# Reading a Helical Binder, One Swap at a Time

Target, an OmpR/PhoB-type domain-containing protein from the Terrabacteria group: MYGNEGKIPLTPTEFKLLLTLAAKPGVVYSRLQLLETLEDGILNDERTVDAHISRIRKKIEDDPSDPVYIQTVYGFGYRFGDRL

Starting binder, a 69-residue minibinder: NREEELRRVERFIRIYAPFRRMLLELIEENMEEGSEGALREAREYAELLEEVNAIYRRLLRARERLRAQ

Computed backbone of the complex, before any changes:
């Protein structure tokens, strides 16, 4: 999973987003809710969340275009691992 | 359905095990480097490891309960 292609491991911020989602699998988090879990306030808009999710997917998904761990719920946000 | 729940719990255990291993390795690497920045990152990874461990323990307990039924 991690580093299976020799790529850079997840940063602490990326882990925090991943773990926020993974703590409640199947729960849909809006981009704003995910921004609120990042305490440092560096993230100024919802597109920053999308960029973080994209980077996480590249690092942990076998196929980022068909993700299994972090799933987009179009129109609502993101959730963790509800395809079992 | 208990069998579906058990399969889901076992899947999540398989997902979380490598997260624990990766965080442990990142802590070790940063502790060995030892710079002020590396030690700061190691503390951040350690806090995340505590969160992962809490989730992992809940999953293991759920698996035991479901297997006992």
């Amino acid at each position: 999973m991690y580093g299976n292609e020799g790529k850079i491991p997840l940063t602490p911020t990326e882990f925090k987003l991943l773990l926020t989602l993974a703590a409640k699998p199947g729960v849909v988090y809006s981009r704003l809710q995910l921004l609120e879990t990042l305490e440092d306030g560096i993230l100024n808009d919802e597109r920053t969340v999308d960029a973080h999710i994209s980077r996480i997917r590249k690092k942990i998904e076998d196929d980022p275009s068909d993700p299994v761990y972090i799933q987009t719920v179009y129109g609502f946000g993101y959730r963790f691992g509800d395809r079992l | 359905n208990r069998e579906e729940e058990l399969r889901r719990v076992e899947r999540f255990i398989r997902i979380y095990a490598p997260f624990r291993r990766m965080l442990l390795e990142l802590i070790e690497e940063n502790m060995e480097e030892g710079s002020e920045g590396a030690l700061r990152e190691a503390r951040e990874y350690a806090e995340l490891l505590e969160e992962v461990n809490a989730i992992y323990r809940r999953l293991l307990r759920a698996r035991e309960r479901l297997r006992a039924q």

Domains of this family typically bind DNA. What does the site offer a binder? Mostly greasy surface. The target's P12, F15, K16, L18, L19, A22 and A23 lie in helices, F80 sits in a strand, and loops bring in M1, P9, P25, Y69 and L84. K16 is the charged exception in that group.

The binder answers with two helices. In the starting design, helix 1 makes contacts from R11 to L26, and helix 2 from E44 to I55. Y16, on helix 1, also hydrogen-bonds to the backbone of the target's A22.

Everything here, structures and outcomes alike, is computed by a structural model: likely, perhaps, but not verified by experiment. Each mutant is compared with the parent, meaning the best design so far.

## E64A

May I ask you to tell me whether the E64A mutant binds the target less or more avidly than the parent?

Prediction: equally avidly. The parent stays as it is.

What was E64 doing? It sits late in helix 2 and has no steady contact with the target. The swap trades a charged side chain for a small, neutral one, and the model places no reliable contact for A64 either. With no contact to lose, a flat result is probably what we should expect.

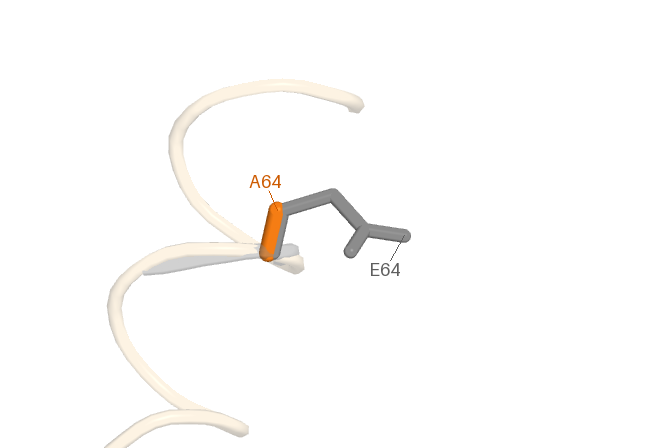
Close-up of E64A laid onto the earlier design's pose, with the old side chain in gray and the new one in orange; no target residue, which would be blue, is close enough to be drawn. The close-ups each come from a single predicted structure, whose polar contacts are dashed; the text goes by what most predictions agree on, which may be fewer bonds.

## P18R, F19H, L23I

Does the combination of P18R, F19H and L23I strengthen the binding of the binder to the target?

Prediction: no, binding gets weaker. The parent is kept.

All three positions are on helix 1. In the parent, P18 rests on the target's M1, F19 covers M1 and L18, and L23 meets F15. None of the replacements has a contact the model is sure of. Putting a charged arginine and a polar histidine against greasy residues probably suits this patch poorly, but the three swaps came together, so we can't divide the blame.

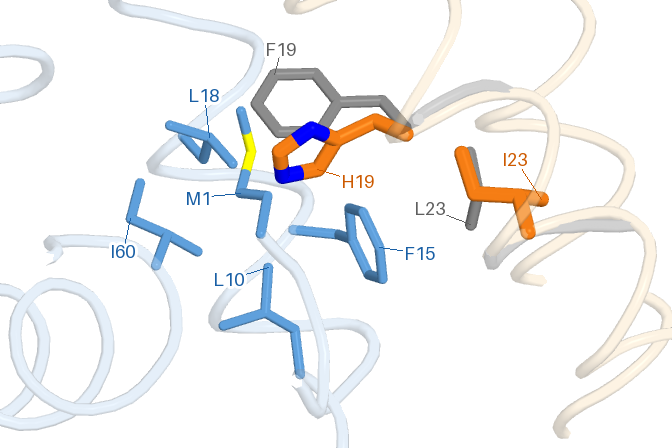
Close-up of F19H and L23I laid onto the earlier design's pose, with the target's M1, L10, F15, L18 and I60.

## R11Y, Y16I, M22W

Should R11Y, Y16I and M22W, taken together, be considered a gain-of-binding mutant?

Prediction: no, it loses binding. The parent is unchanged.

These swaps also fall on helix 1. R11 lies against the target's L84, M22 against F15, and Y16 both touches A22 and hydrogen-bonds to its backbone. Isoleucine has no polar group in its side chain, so I16 can't make that hydrogen bond, which may be part of the loss. Whether Y11 or W22 helps or harms is hidden by the grouping.

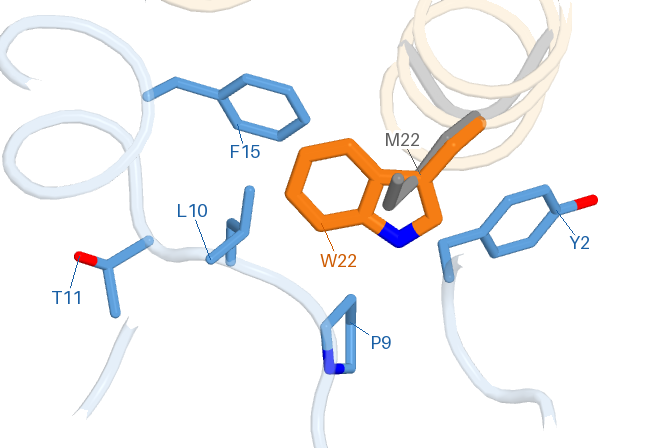
Close-up of M22W laid onto the earlier design's pose, with the target's Y2, P9, L10, T11 and F15.

## R11Q, L23F, L48V

Would R11Q, L23F and L48V together help or hurt the interaction with the target?

Prediction: hurt. We go on with the same parent.

L48 is the one to watch. From helix 2 it reaches four target residues: P12, F15, K16 and L19. Valine is greasy too, but smaller, so it may fill that space less well. On helix 1, R11 loses its place on L84 and L23 its place on F15, with no dependable contacts in return. Again, the mutant doesn't tell us which swap matters most.

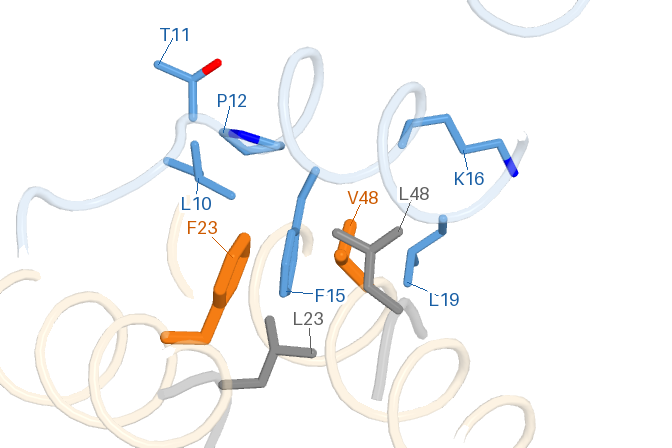
Close-up of L48V and L23F, with the target's L10, T11, P12, F15, K16 and L19.

## Y45L

Would Y45L likely compromise the hold of the binder on the target?

Prediction: yes, likely compromising it. The parent remains.

Here a single swap lets us read one position cleanly. Y45, on helix 2, lies across the target's P12 and F15. Leucine is still greasy, yet it lacks tyrosine's aromatic ring and hydroxyl, and the model finds no settled contact for it. Greasiness alone, it seems, isn't enough here.

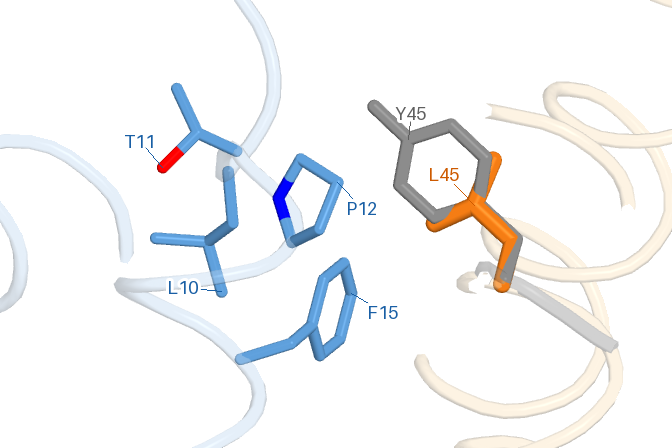
Close-up of Y45L laid onto the earlier design's pose, with the target's L10, T11, P12 and F15.

## F12Y

May I ask whether the F12Y mutant binds the target less or more avidly than the parent?

Prediction: equally avidly. The swap isn't carried forward.

F12, on helix 1, sits against the target's P25, and so does Y12. The ring is kept and a hydroxyl is added, but that hydroxyl gains no listed partner. Elsewhere, the binder's F19 picks up the target's F15. The main contact survives, which fits a neutral result.

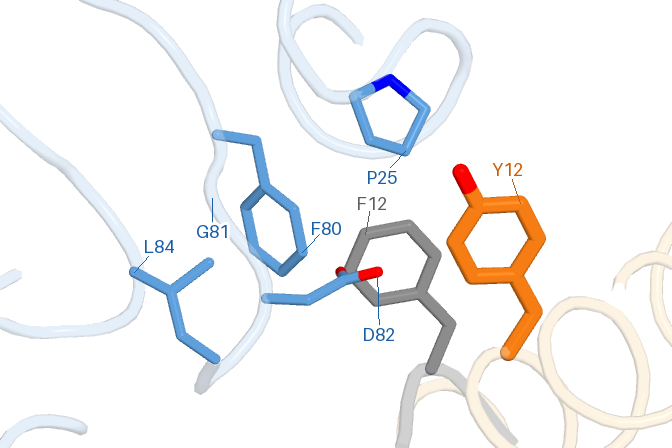
Close-up of F12Y, with the target's P25, F80, G81, D82 and L84.

## L48W

Does L48W strengthen the binding of the binder to the target?

Prediction: no, binding gets weaker. The parent holds.

We return to L48 and its four neighbors, P12, F15, K16 and L19, this time with a single swap. Tryptophan is greasy but far bulkier, and none of the parent's contacts is confidently kept. The likeliest reading is that the space suits leucine and has little room for a large ring system.

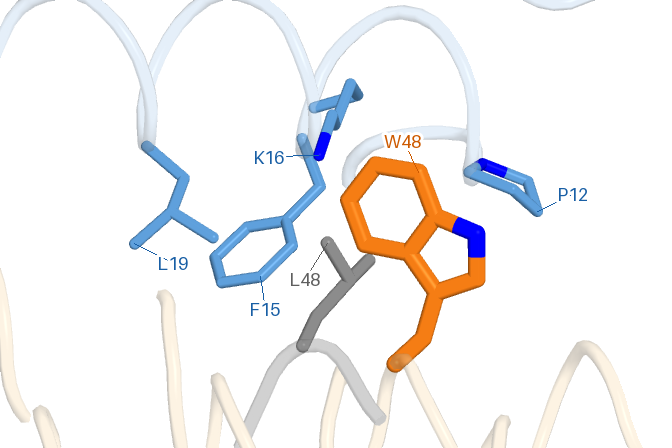
Close-up of L48W, with the target's P12, F15, K16 and L19.

## L26Y

Should L26Y be considered a gain-of-binding mutant?

Prediction: yes, it gains binding, and by a large margin. This mutant becomes the new parent, so Y26 is carried forward.

L26, near the end of the contacting stretch of helix 1, touches the target's P9 and F15. Y26 keeps both, adds L10, and hydrogen-bonds to the backbone of L10. The gain probably comes from pairing a broad aromatic surface with a polar group that finds a partner.

It isn't free. F19 gains F15 and A22, but I15 gives up Y69, and Y16 loses both its packing and its hydrogen bond at A22. The predicted balance is still strongly favorable.

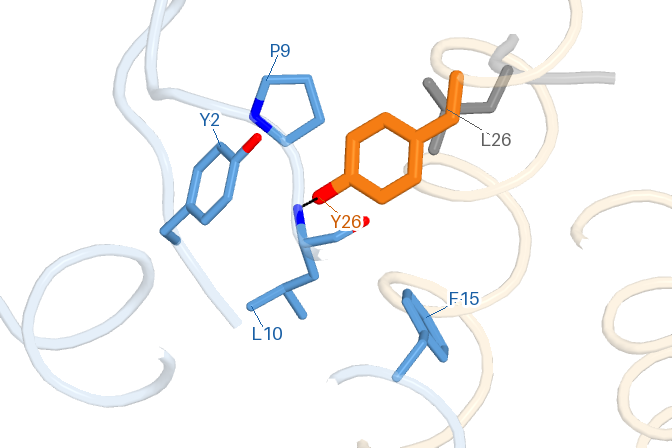
Close-up of L26Y, with the target's Y2, P9, L10 and F15.

## E10R, Y16M, Y26L

Would E10R, Y16M and Y26L together help or hurt the interaction with the target?

Prediction: hurt, and badly. The parent keeps Y26.

Y26L undoes the previous swap, giving up the hydrogen bond to L10's backbone. Since the change from L26 to Y26 was a large gain by itself, its reversal probably explains much of this loss. Y16 is only lightly in touch with the target's L19, A22 and A23, and E10 has no steady contact. Their shares can't be separated.

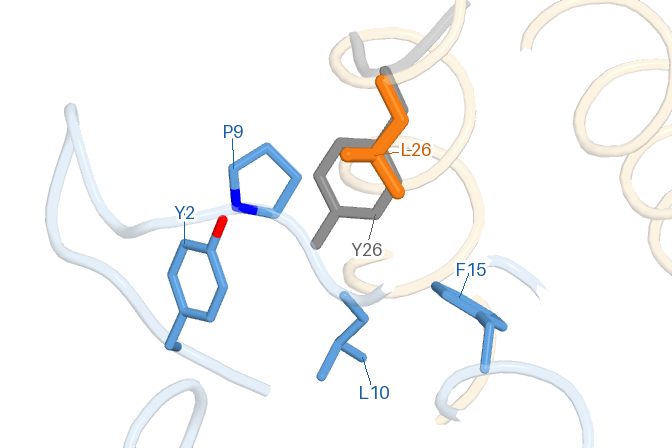
Close-up of Y26L laid onto the earlier design's pose, with the target's Y2, P9, L10 and F15.

## I15V, Y26N, N30D

Would I15V, Y26N and N30D together likely compromise the hold of the binder on the target?

Prediction: yes, likely compromising it severely. No swap is kept.

All three are on helix 1. Asparagine is polar, but it has no aromatic ring to lay on P9, L10 and F15, so Y26N is a plausible source of trouble. I15 meets the target's F80 and L84, and valine offers slightly less greasy surface there. N30 has no steady contact, so N30D is harder to read.

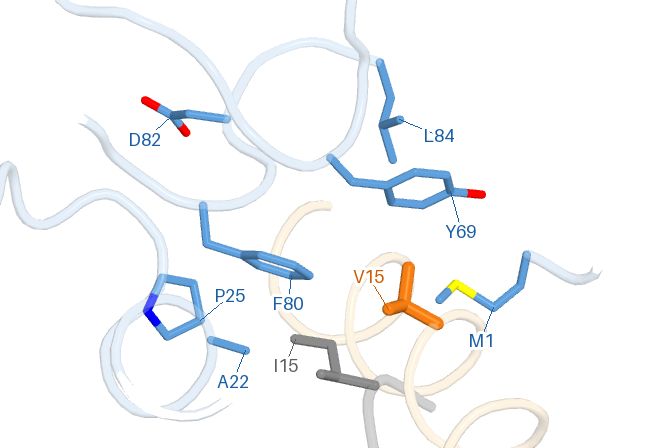
Close-up of I15V, with the target's M1, A22, P25, Y69, F80, D82 and L84.

## R14E, M22E, L48Y

May I ask whether the mutant with R14E, M22E and L48Y binds the target less or more avidly than the parent?

Prediction: far less avidly. The parent is untouched.

M22 now rests on three target residues, Y2, L10 and F15. Glutamate would bring a negative charge to that largely greasy spot, a likely mismatch. On helix 2, L48Y puts a larger, more polar side chain against P12, F15, K16 and L19. R14 only grazes L84. The contacts can't say which swap costs most.

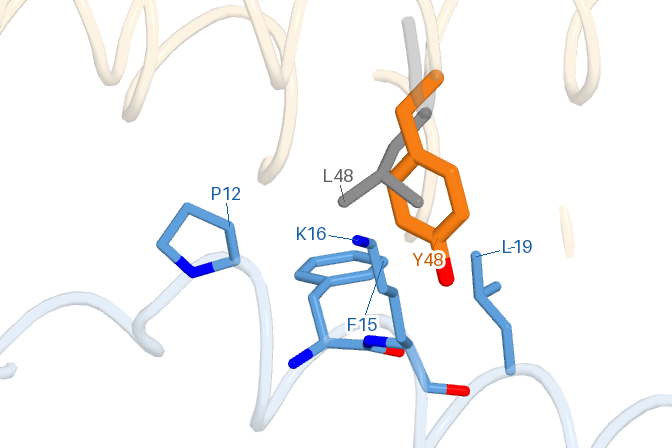
Close-up of L48Y laid onto the earlier design's pose, with the target's P12, F15, K16 and L19.

## I15V, L48F, V52K

Does the combination of I15V, L48F and V52K strengthen the binding of the binder to the target?

Prediction: no, binding gets much weaker. The parent stands.

V52, one turn along helix 2 from L48, covers the target's L19. Lysine there sets a positive charge against a greasy neighbor, which may well hurt. L48F exchanges leucine for a bulkier ring, and I15V trims the side chain facing F80 and L84. None of the three new residues has a trustworthy contact, and their effects remain entangled.

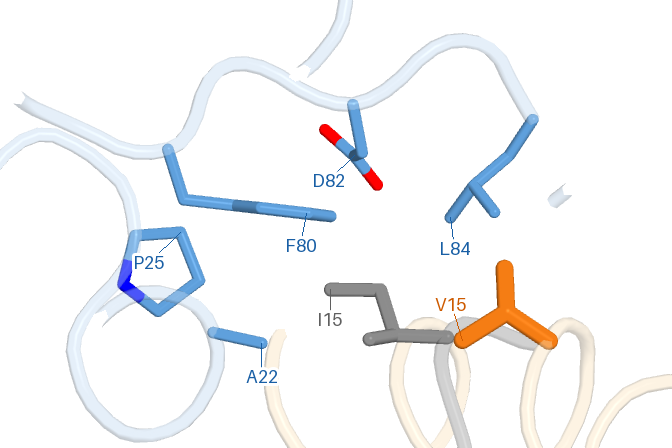
Close-up of I15V laid onto the earlier design's pose, with the target's A22, P25, F80, D82 and L84.

## E64A, revisited

The parent has changed since we first met this swap. Should E64A now be considered a gain-of-binding mutant?

Prediction: no, binding is neutral. E64 stays.

Neither E64 nor A64 has a steady contact with the target. Removing a charge at this point on helix 2 again makes no clear difference, as we might expect for a residue outside the interface.

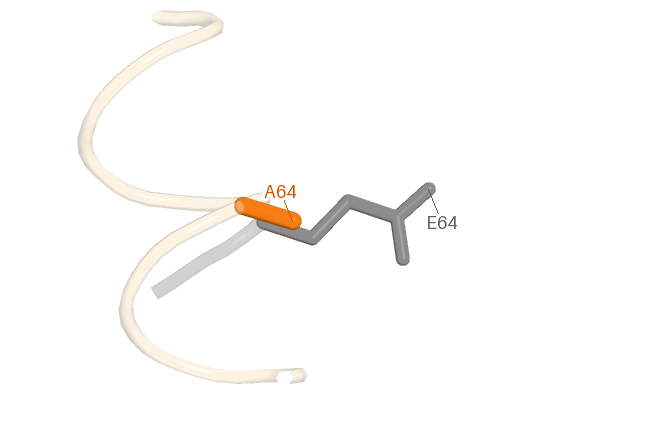
Close-up of E64A, with no target residue close enough to be drawn.

## Y45F

Would Y45F help or hurt the interaction with the target?

Prediction: hurt, by a large margin. Y45 is retained.

In this parent, Y45 hydrogen-bonds to the backbone of the target's L10 and packs against T11 and P12. Phenylalanine keeps the ring but has no hydroxyl, and F45 holds only P12. The binder's E51 does gain a salt bridge with the target's K16, yet that doesn't rescue the prediction. The missing hydroxyl is the likely culprit.

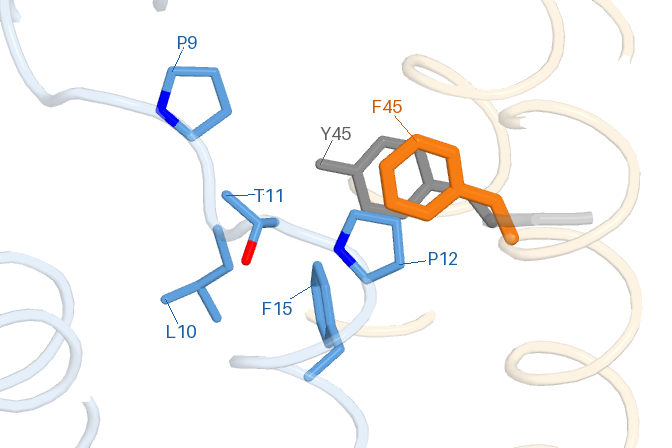
Close-up of Y45F, with the target's P9, L10, T11, P12 and F15.

## R11Y, F12E, P18T

Would R11Y, F12E and P18T together likely compromise the hold of the binder on the target?

Prediction: unlikely; the hold would probably tighten. This is a plain gain, and all three swaps join Y26 in the new parent.

On helix 1, R11 touches the target's D82, while Y11 moves to R83 and L84. T18 takes up M1, where P18 had no steady contact. E12 only skims P25, a weaker touch than F12 had. Nearby, I15 gains M1 and Y69, and Y16 gains L19. The wider set of contacts may explain the improvement, but no single swap can claim it.

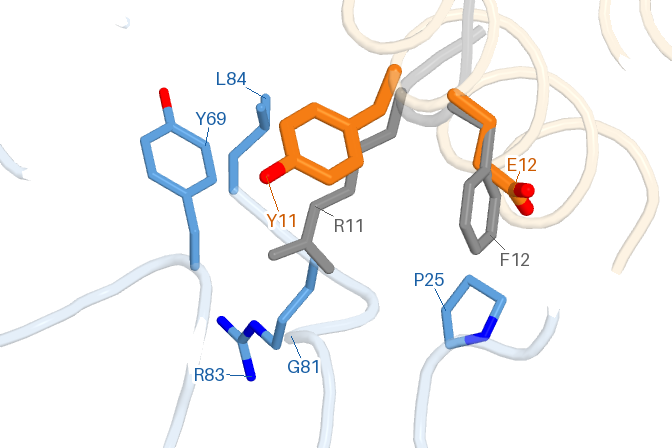
Close-up of R11Y and F12E, the old binder laid onto the new pose, with the target's P25, Y69, G81, R83 and L84.

## L48W, revisited

May I ask whether L48W binds the target less or more avidly than this newer parent?

Prediction: far less avidly. L48 is kept.

L48 now sits against the target's P12, F15 and K16. W48 again has no contact the model will vouch for. The neighborhood has changed a little, but the reading hasn't: tryptophan is probably too bulky for this spot on helix 2.

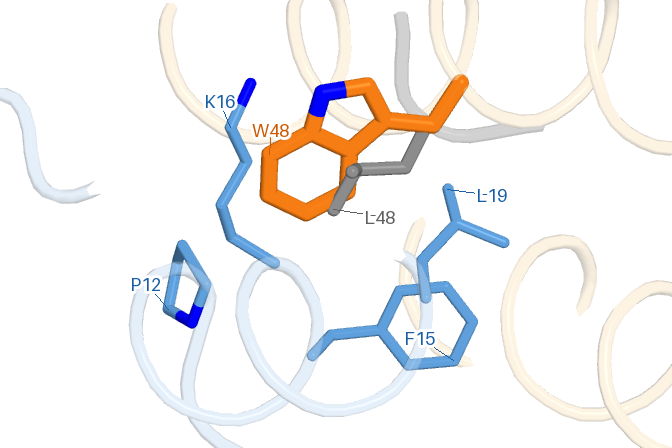
Close-up of L48W, with the target's P12, F15, K16 and L19.

## E41K

Does E41K strengthen the binding of the binder to the target?

Prediction: no, binding stays about the same. The parent keeps E41.

E41, at the early end of helix 2's contacts, leans on the target's P12. K41 touches it only faintly. The swap reverses the charge, but proline's side chain carries none, so there is probably little here for either sign to win or lose.

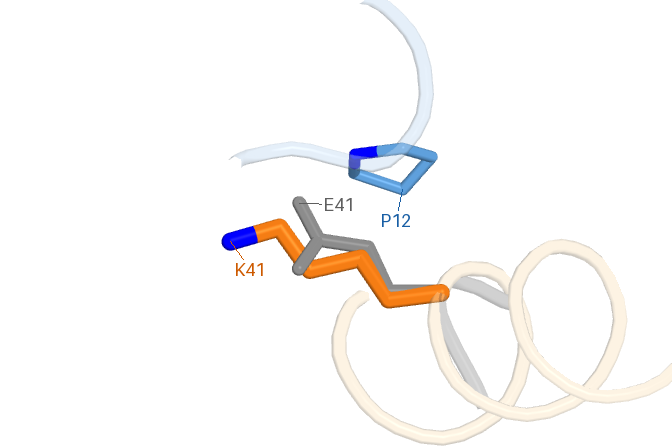
Close-up of E41K, with the target's P12.

## Y11E, E41R, Y45M

Should Y11E, E41R and Y45M together be considered a gain-of-binding mutant?

Prediction: no, it loses binding, and heavily. The parent survives intact.

Y45M is the easiest to suspect. Methionine has neither the ring nor the hydroxyl that Y45 uses at L10, T11 and P12, and the single swaps to leucine and phenylalanine were also predicted to weaken binding. Y11E removes the aromatic side chain lying on R83 and L84, while E41R alters the contact with P12. Their separate costs are unknown.

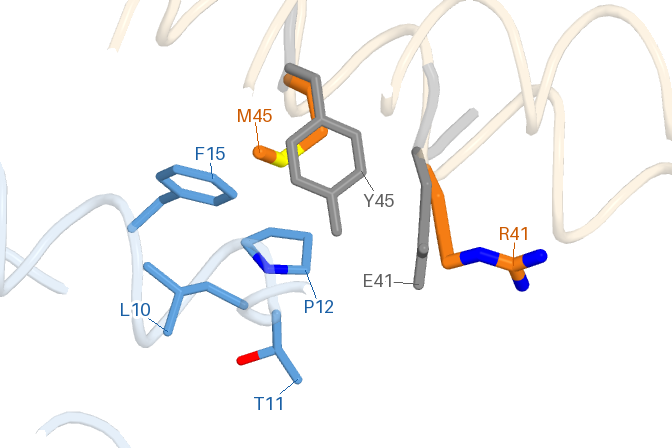
Close-up of Y45M and E41R, with the target's L10, T11, P12 and F15.

## R8H, M22Y, Y26F

Would R8H, M22Y and Y26F together help or hurt the interaction with the target?

Prediction: hurt, and strongly. None of the swaps is adopted.

F26 keeps P9 and F15 but loses L10, along with the hydrogen bond that phenylalanine has no hydroxyl to make. Y22 holds only Y2, where M22 also covered L10 and F15. R8 had just a light touch on D82, and H8 has no steady one. Y11 gains a hydrogen bond to the backbone of G81, but Y16 loses L19, A22 and its hydrogen bond to A23's backbone. The lost hydroxyl at position 26 is a likely contributor, not a proven one.

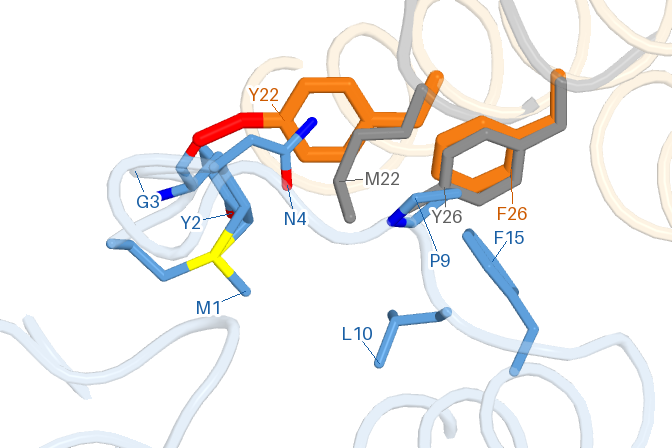
Close-up of M22Y and Y26F, with the target's M1, Y2, G3, N4, P9, L10 and F15.

## The best design

The overall best is the starting binder with R11Y, F12E, P18T and L26Y. It is predicted to bind far better than the start.

Final binder: NREEELRRVEYEIRIYATFRRMLLEYIEENMEEGSEGALREAREYAELLEEVNAIYRRLLRARERLRAQ

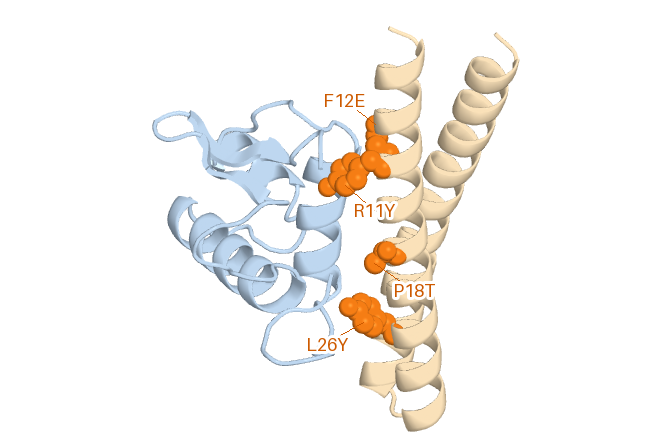
The whole final complex, with the target in pale blue, the binder in pale orange, and the side chains that differ from the start shown as orange spheres.

## What does this target want from a binder?

First, the predictions favor tyrosines at 26 and 45. Both combine a ring with a hydroxyl that hydrogen-bonds to the backbone of the target's L10. At 45, leucine and phenylalanine each weaken the predicted binding as single swaps. At 26, tyrosine gains strongly over leucine, and every mutant that gives it up loses, though always alongside other swaps.

Second, they favor leucine at 48, against P12, F15 and K16. Tryptophan fails there alone, in two different parents. Valine, phenylalanine and tyrosine appear only in losing groups, so the case against them is softer.

Third, they favor keeping the greasy face of helix 1: I15, F19, M22 and L23, set against residues such as M1, F15 and F80. Y16 adds hydrogen bonds to the backbones of A22 and A23. V52 on helix 2 covers L19. Changes at all these positions were tested only in groups, so treat this as a sensible default.

Where is there freedom? E64A and E41K are predicted to be neutral, as is F12Y in the starting design. Y11, E12 and T18 are favored as a set, with their individual merits unresolved.

And what should we avoid? Chiefly, stripping the hydroxyl from Y45 or forcing tryptophan in at 48. More tentatively, avoid giving up Y26's hydroxyl or placing charge in the greasy contacts at 22 and 52.